Interviewer: We start with a nanobody against an HTH arsR-type domain-containing protein from a Chloroflexota bacterium.

The target sequence: MADIALFGESAVRRQILRTFFARPGIVRHVRELARELGWSATIVGQELDRLERTGILTSERIGRARRYRIDEQSPIASEIRSLVQKTIGIEARIRDTIADLPGIDEAFLYGSYARGDERSTSDLDLFVIGPVDQELLSERLTEAERELGRDINVASYERGELERLRTEGDLFIEQVFDGARVPLISRQATT

The starting design: EVQLQESGGGLVQAGGSLRLSCAASGRTSFVRVMGWFRQAPGKEREFVAEIRWITESIYYADSVKGRFTISRDNAKNTVYLQMNSLKPEDTAVYYCAARNMFKPHYDYWGQGTQVTVSS

Computed backbone of the complex, before any changes:
Amino acid sequence: MADIALFGESAVRRQILRTFFARPGIVRHVRELARELGWSATIVGQELDRLERTGILTSERIGRARRYRIDEQSPIASEIRSLVQKTIGIEARIRDTIADLPGIDEAFLYGSYARGDERSTSDLDLFVIGPVDQELLSERLTEAERELGRDINVASYERGELERLRTEGDLFIEQVFDGARVPLISRQATT
Amino acid sequence: EVQLQESGGGLVQAGGSLRLSCAASGRTSFVRVMGWFRQAPGKEREFVAEIRWITESIYYADSVKGRFTISRDNAKNTVYLQMNSLKPEDTAVYYCAARNMFKPHYDYWGQGTQVTVSS
């Protein structure tokens, strides 16, 4: 819903945005991207030009090719990144892929992604609270990994187990909850 | 939970080739990375190659780059290590290893297969 309101109904535009925001430092030219997405070079070129004119992407000529990237020099670059990730990017895709799984009480991203200091080779770190079936969780996250082109590492705990570890002062748990986190799912406890 | 079975080791002359196989069984739906390590007598176990299961990214140790090729069979949960242009320095026990989505380290190891490269 919000993605259509903000980016329109263009599937190719959403796919282009997902590509450039999948990891830091993505650079593409028209034919390369068209081949990856399964669209014509004409359609992809038109959308890239539109995204450049709106300030989301920038390009430069290197040799005979025009290469596009995220416009990191935009004064609102961080706000654009957050909006893309929450509506059509990493955060939205992971949330939507697992949202209907039973047993998830809470889910959030942590680690370098949440701190904003990830590298192009960084995995995504997902924390899940609740009695979710790990087979089902793995199957759904496989879909997300393929779509995003990034591996997802999962720390999964039932609430009672997590509470015990926090009481015991577990170093990993303390570091996660003391650090930056990006919420994906937050459900009200029934007790 | 995940069991790994190597095969394909043996004796080969320098300059020759061998192909190692590693079959994964058990809870393989969680496997995300499979790789090869080796340990020569009196030395520490060292990384050789790995393949990521979903993204298919491949990484090699510098000492084997250009000579070894890691690949996978999607249908069989099996990885292969094609070893070409073998040198006596490649003599070692080769171990298959795996890491699942829910663990940050290589926690699953095979028993190893001996590769001996003669002069």

How does it sit?

Designer: All structures and binding effects here are computed, and none is measured. Numbering is sequential along each chain, not by an antibody scheme.

The nanobody covers a target helix, the following loop and a strand. In CDR1, Arg27, Ser29, Phe30 and Arg32 line the helix from Gln134 to Glu145. In CDR2, Arg52 forms salt bridges with the target's Asp123 and Asp151, while Ile54 rests on Glu145 and Arg146. In CDR3, Met101 and Phe102 lie between helix and strand.

Interviewer: The first trial makes Thr55→Tyr and Ser57→Lys in the binder's CDR2. What happens?

Designer: Thr55 rests against the target's Arg150, and Ser57 has no stable contact. The pair gives a predicted gain and is carried forward. Tyr55 spreads over the target's Gly149, Arg150 and Asp151, hydrogen-bonding to Asp151's backbone and side chain, while Lys57 stays free. Better coverage of this loop may help, though neither mutation is isolated.

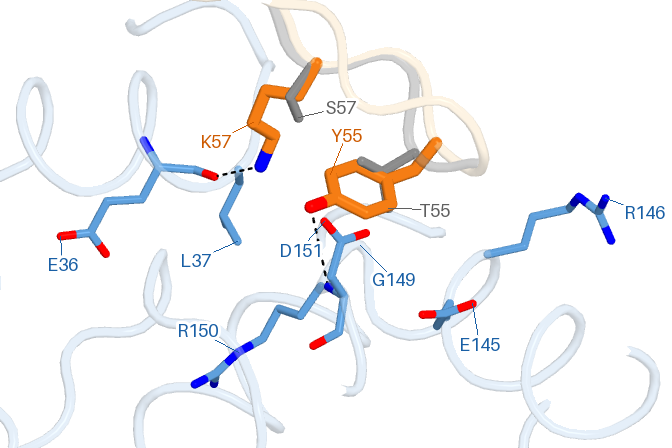
Thr55→Tyr and Ser57→Lys near target Gly149, Arg150 and Asp151, with the old binder laid onto the new pose, old side chains gray, new ones orange and target residues blue. Throughout, dashed lines are the polar contacts of just the one model drawn; some don't hold up in repeat predictions, and the text doesn't count them.

Interviewer: What about Arg27→His, Arg32→Val and Tyr55→Gly?

Designer: In the best design so far, Arg27 only grazes the target's Glu135, and Tyr55 covers the loop. Arg32 hydrogen-bonds to the target's Ser138 and Thr142 and forms a salt bridge with Glu145. Predicted affinity decreases sharply, and no reliable pose emerges. Valine cannot replace arginine's polar bonds and glycine removes the ring, so lost anchoring is a likely cause.

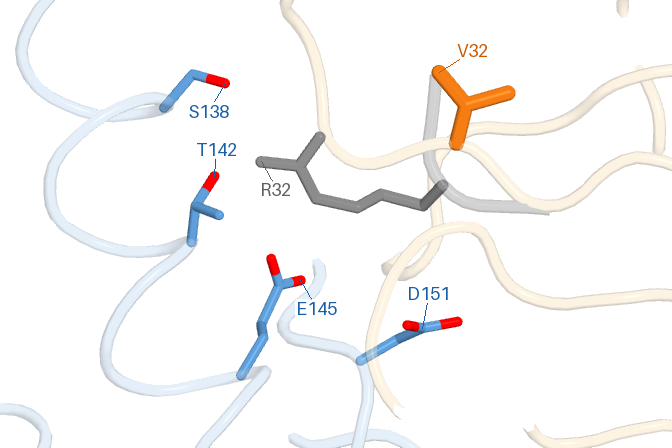
Arg32→Val, laid onto the earlier pose, near target Ser138, Thr142 and Glu145.

Interviewer: And Lys103→Arg with Tyr106→Leu, in CDR3?

Designer: Neither original residue holds on to the target. The pair is predicted to be neutral and is not kept. The replacements make no lasting contact either, which probably explains the tolerance.

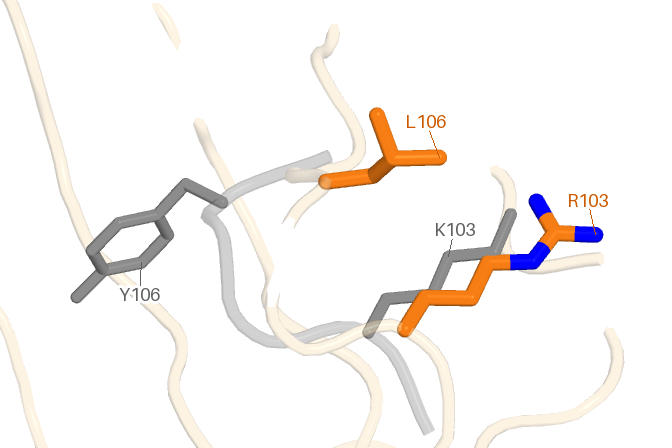
Lys103→Arg and Tyr106→Leu, with no target residue close enough to draw.

Interviewer: Suppose Lys103→Arg comes with His105→Gly instead.

Designer: His105, like Lys103, has no regular partner on the target. Predicted affinity is about unchanged, so the best design so far stands. Both new residues stay off the interface, suggesting that the histidine ring is dispensable.

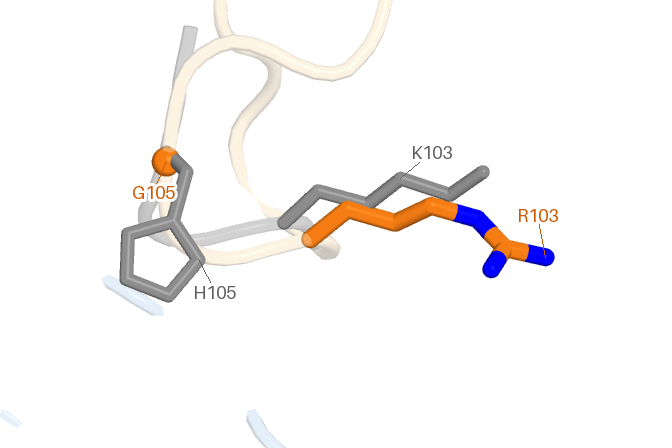
Lys103→Arg and His105→Gly, with no target residue within drawing range.

Interviewer: How do Tyr55→Thr and Met101→Leu fare?

Designer: Tyr55 covers the target loop. Met101 nestles against the target's Ser138, Leu141 and Val154, with a backbone-to-backbone hydrogen bond to Val154. The variant comes out behind in the prediction. Leu101 keeps methionine's contacts, but Thr55 lacks the bond to Asp151's backbone, and the binder's Arg32 loses its packing against Glu145. These losses may matter, as may leucine's branched shape.

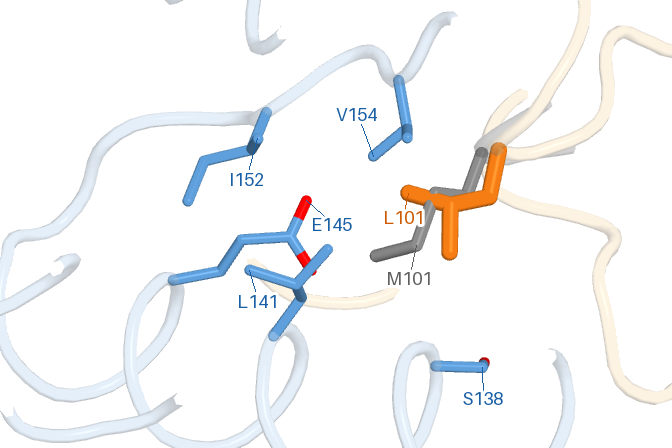
Met101→Leu near target Ser138, Leu141 and Val154.

Interviewer: What comes of Trp53→Leu with Lys103→Arg?

Designer: Neither Trp53 in CDR2 nor Lys103 consistently touches the target. The predicted effect is positive, and both mutations are kept. The new side chains also stay clear, but the binder's Pro104 now meets the target's Asn153. The earlier neutral pairs containing Lys103→Arg hint that Trp53→Leu matters more, though no direct contact explains why.

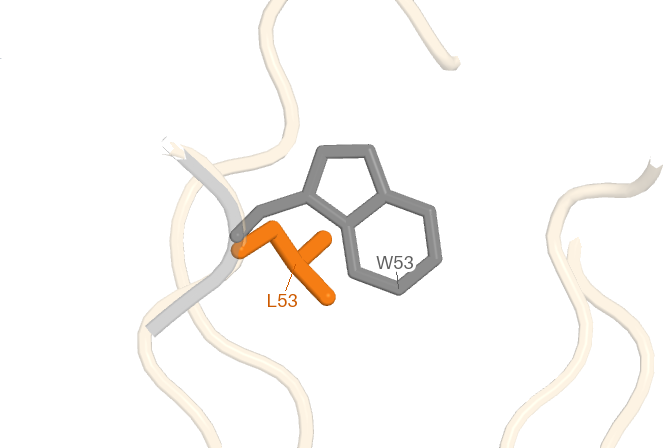
Trp53→Leu, with no target residue near enough to show.

Interviewer: On that design, what do Tyr59→Ile and Phe102→Asp do?

Designer: Tyr59, in CDR2, just brushes the target's Thr121, whereas Phe102 sits against Gln134, Leu137, Val154 and Ser156. There is a large predicted loss, with no dependable pose. Putting a small, charged side chain in place of a ring beside leucine and valine probably sacrifices hydrophobic packing.

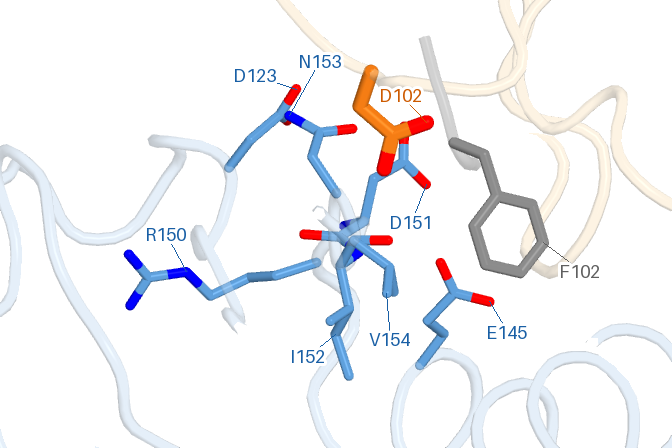
Phe102→Asp, laid onto the earlier pose, with target Asp151, Asn153 and Val154.

Interviewer: What about Phe30→Tyr and Phe102→Tyr?

Designer: Phe30 lies on the target helix at Gln134, Glu135 and Ser138, and Phe102 spans helix and strand. The pair is predicted to be strongly deleterious, and the binder cannot be placed with confidence. Each ring gains only a hydroxyl, so at least one site may lack the room or a bonding partner for it.

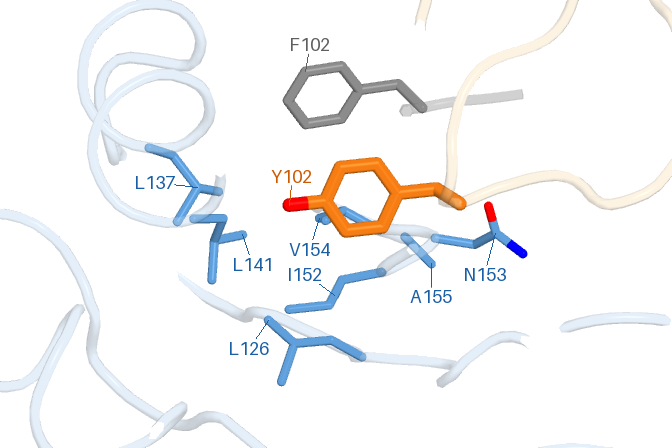
Phe102→Tyr, laid onto the earlier pose, near target Leu137, Leu141 and Val154.

Interviewer: And Val33→Glu with Phe102→Met?

Designer: Val33, in CDR1, lightly touches the target's Asp151, while Phe102 occupies the patch around Leu137 and Val154. This variant comes out far behind in the prediction, without a trustworthy pose. Glutamate may repel Asp151, and flexible methionine may be a poor substitute for a flat ring.

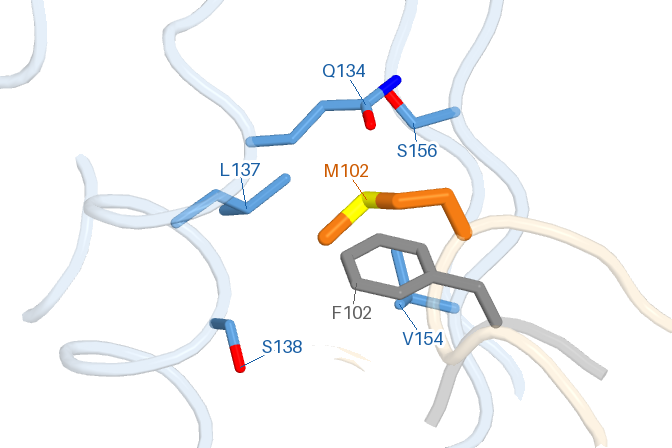
Phe102→Met near target Gln134, Leu137, Val154 and Ser156.

Interviewer: Another trial combines Tyr55→Thr, Asn100→Tyr and His105→Gly. What is the result?

Designer: Only Tyr55 has steady contacts beforehand, on the target loop. Predicted affinity decreases. Thr55 stays on the loop without the bond to Asp151's backbone, and Tyr100 and Gly105 remain unengaged. The binder's Lys57 gains a hydrogen bond to Thr121's backbone, but its Arg99 loses a salt bridge to Asp123 and its Pro104 leaves Asn153. The losses may outweigh the gains.

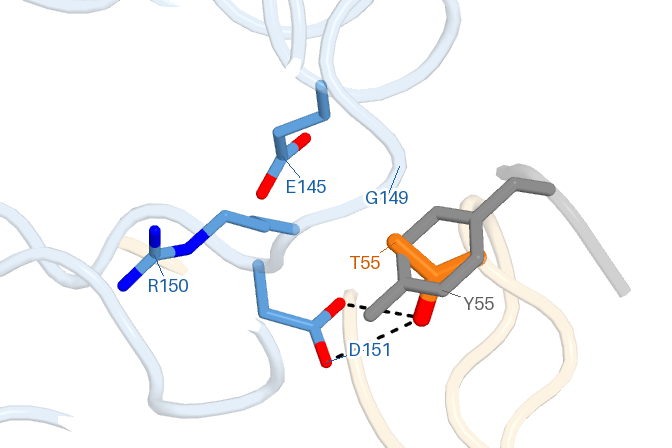
Tyr55→Thr beside target Gly149, Arg150 and Asp151.

Interviewer: How about Tyr55→Asp with Arg99→Tyr?

Designer: Tyr55 bonds to the target's Asp151, and Arg99, in CDR3, forms salt bridges with Asp123 and Asp151. The predicted effect is strongly negative, leaving the pose uncertain. Together they add a negative charge and remove a positive one beside an acidic patch, which plausibly causes repulsion.

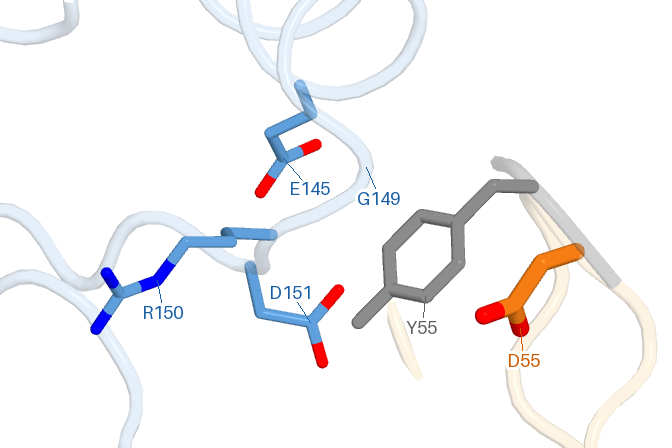
Tyr55→Asp near target Glu145, Arg150 and Asp151.

Interviewer: What happens with Met101→Tyr and Phe102→Thr?

Designer: These neighbours cover the target's Leu137, Leu141 and Val154 between them. Predicted affinity decreases steeply, and no convincing pose remains. Tyrosine may be too bulky for methionine's place, and threonine too short and polar for phenylalanine's.

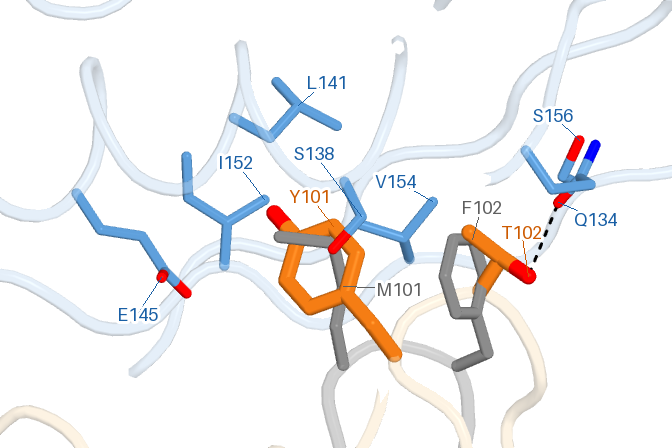
Met101→Tyr and Phe102→Thr near target Gln134, Leu141 and Val154.

Interviewer: And Met101→Leu with Phe102→Tyr?

Designer: The starting contacts are the same, between the target's helix and strand. The result is a large predicted loss, with the binder's placement unresolved. Leu101 kept its contacts in an earlier trial, so suspicion falls on the tyrosine hydroxyl, although it is not tested alone.

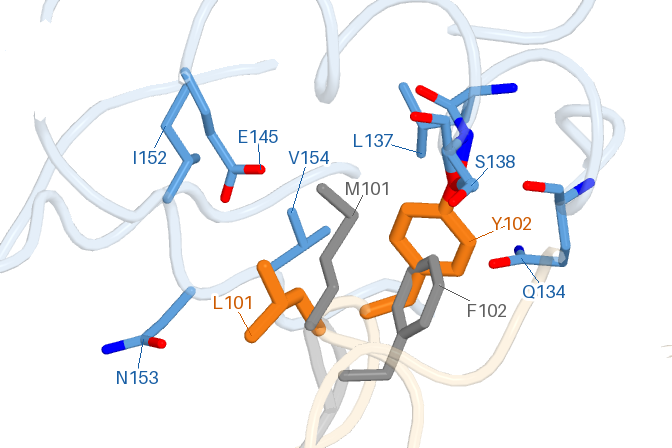
Met101→Leu and Phe102→Tyr near target Leu137, Ser138 and Val154.

Interviewer: What do Phe30→Tyr and Arg52→Ile give?

Designer: Phe30 leans on the target helix, and Arg52 pairs with the target's Asp123 and Asp151. The combination is predicted to be highly deleterious and yields no reliable pose. Isoleucine cannot form those salt bridges, a likely cost, and the hydroxyl at position 30 may add to it.

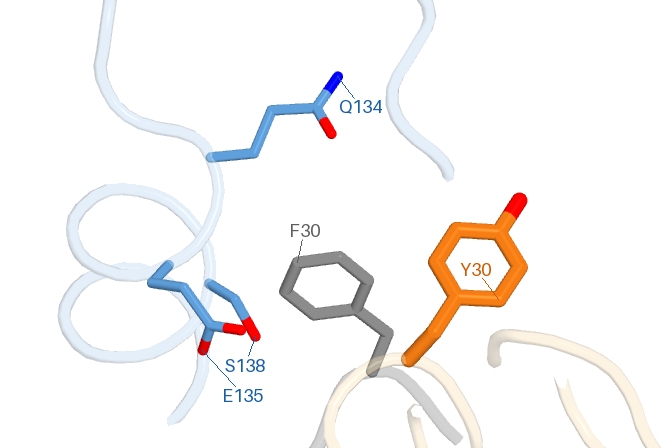
Phe30→Tyr, laid onto the earlier pose, near target Gln134, Glu135 and Ser138.

Interviewer: What about Tyr55→Thr, His105→Gly and Asp107→Tyr?

Designer: Tyr55 holds the target loop, while His105 and Asp107 in CDR3 have no lasting contact. This variant comes out ahead in the prediction and becomes the best design so far. Thr55 touches the target's Gly149 and Arg150, and Lys57 hydrogen-bonds to Gly149's backbone. Gly105 and Tyr107 stay free, Arg99 loses its bridge to Asp123, and Met101 loses its packing against Val154.

The contacts do not readily explain the gain. The similar trial with Asn100→Tyr in place of Asp107→Tyr was a predicted loss, which points tentatively to position 107. Removing a negative charge may suit this acidic surface.

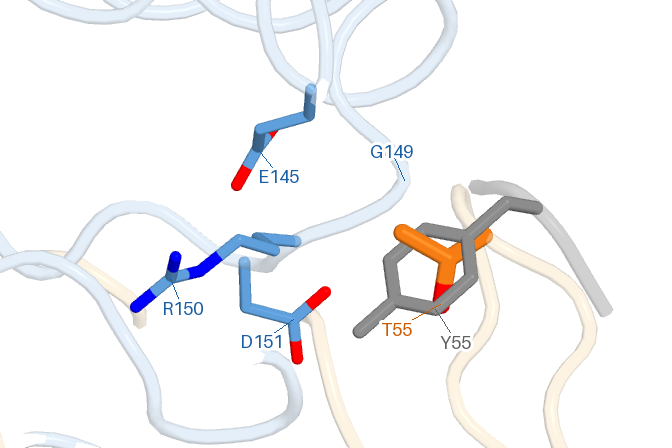
Tyr55→Thr near target Glu145, Gly149, Arg150 and Asp151.

Interviewer: From there, how do Arg99→Trp and Phe102→Leu fare?

Designer: Arg99 now has no stable partner, and Phe102 touches the target's Gln134, Leu137, Ser138, Val154 and Ser156. The predicted loss is large. Trp99 meets the target's Asn153 as Pro104 loses it, and Leu102 retains only Gln134 and Val154. Leucine probably fills the patch too sparsely, though tryptophan may also disturb CDR3.

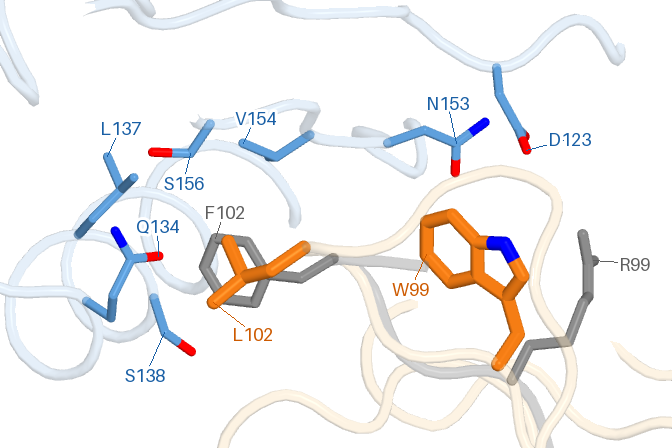
Arg99→Trp and Phe102→Leu near target Gln134, Leu137, Asn153 and Val154.

Interviewer: And Asn100→Tyr with Met101→Ile?

Designer: Asn100 is unengaged, while Met101 touches the target's Ser138 and Leu141 and bonds to Val154's backbone. The predicted effect is negligible, so neither mutation is kept. Tyr100 stays free, and Ile101 rests on Leu141 and Val154 with the backbone bond intact. The binder's Thr55 also gains a hydrogen bond to Asp151. A similarly sized nonpolar side chain seems acceptable at position 101.

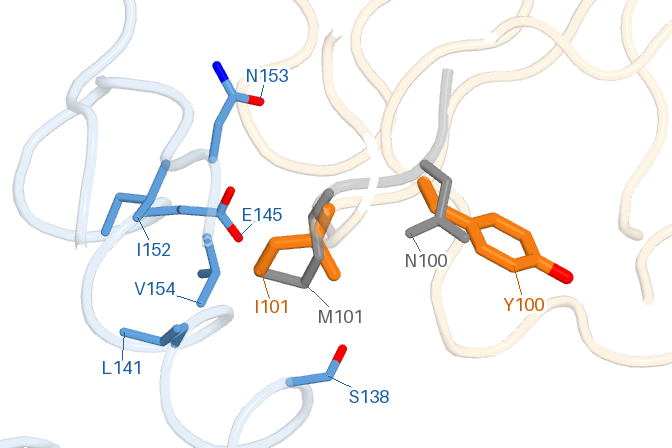
Asn100→Tyr and Met101→Ile near target Ser138, Leu141 and Val154.

Interviewer: Which design is best overall?

Designer: The one carrying Trp53→Leu, Ser57→Lys, Lys103→Arg, His105→Gly and Asp107→Tyr, with position 55 back to threonine. It comes out far ahead of the start in the prediction, with a confidently modelled interface.

Its sequence: EVQLQESGGGLVQAGGSLRLSCAASGRTSFVRVMGWFRQAPGKEREFVAEIRLITEKIYYADSVKGRFTISRDNAKNTVYLQMNSLKPEDTAVYYCAARNMFRPGYYYWGQGTQVTVSS

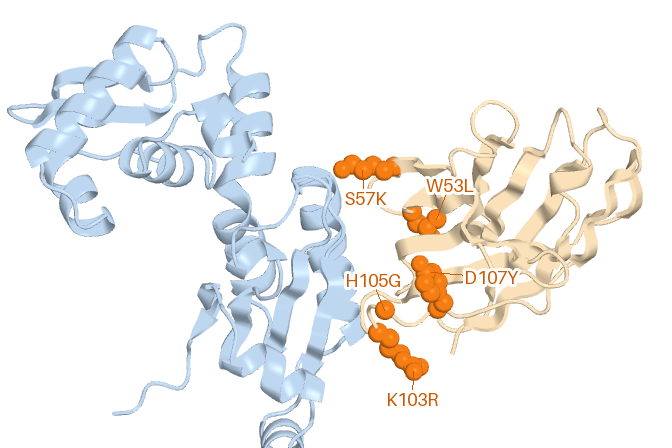
The whole final complex, with the target pale blue, the binder pale orange and side chains that differ from the start as orange spheres.

Interviewer: So what does this target want from a binder?

Designer: The predictions favor keeping the central contacts and varying their surroundings, since all retained mutations lie at positions that began without steady contact. Because mutations came in groups, individual preferences are inferences.

The clearest is for Phe102 against the target's Leu137 and Val154. Every variant replacing it, even with tyrosine, methionine or leucine, shows a large predicted loss. Binder position 101 suits methionine or perhaps isoleucine, lying against the target's Leu141 with its backbone bonded to Val154.

Along the helix, the predictions favor the binder's Phe30 for packing and Arg32 for polar bonds. Facing the target's Asp123 and Asp151, they favor a positive Arg52. Position 55 can take tyrosine or threonine, depending on the other mutations. They disfavor adding acidic residues near Asp151, removing Arg32 or Arg52, and putting hydroxyls on the interface phenylalanines.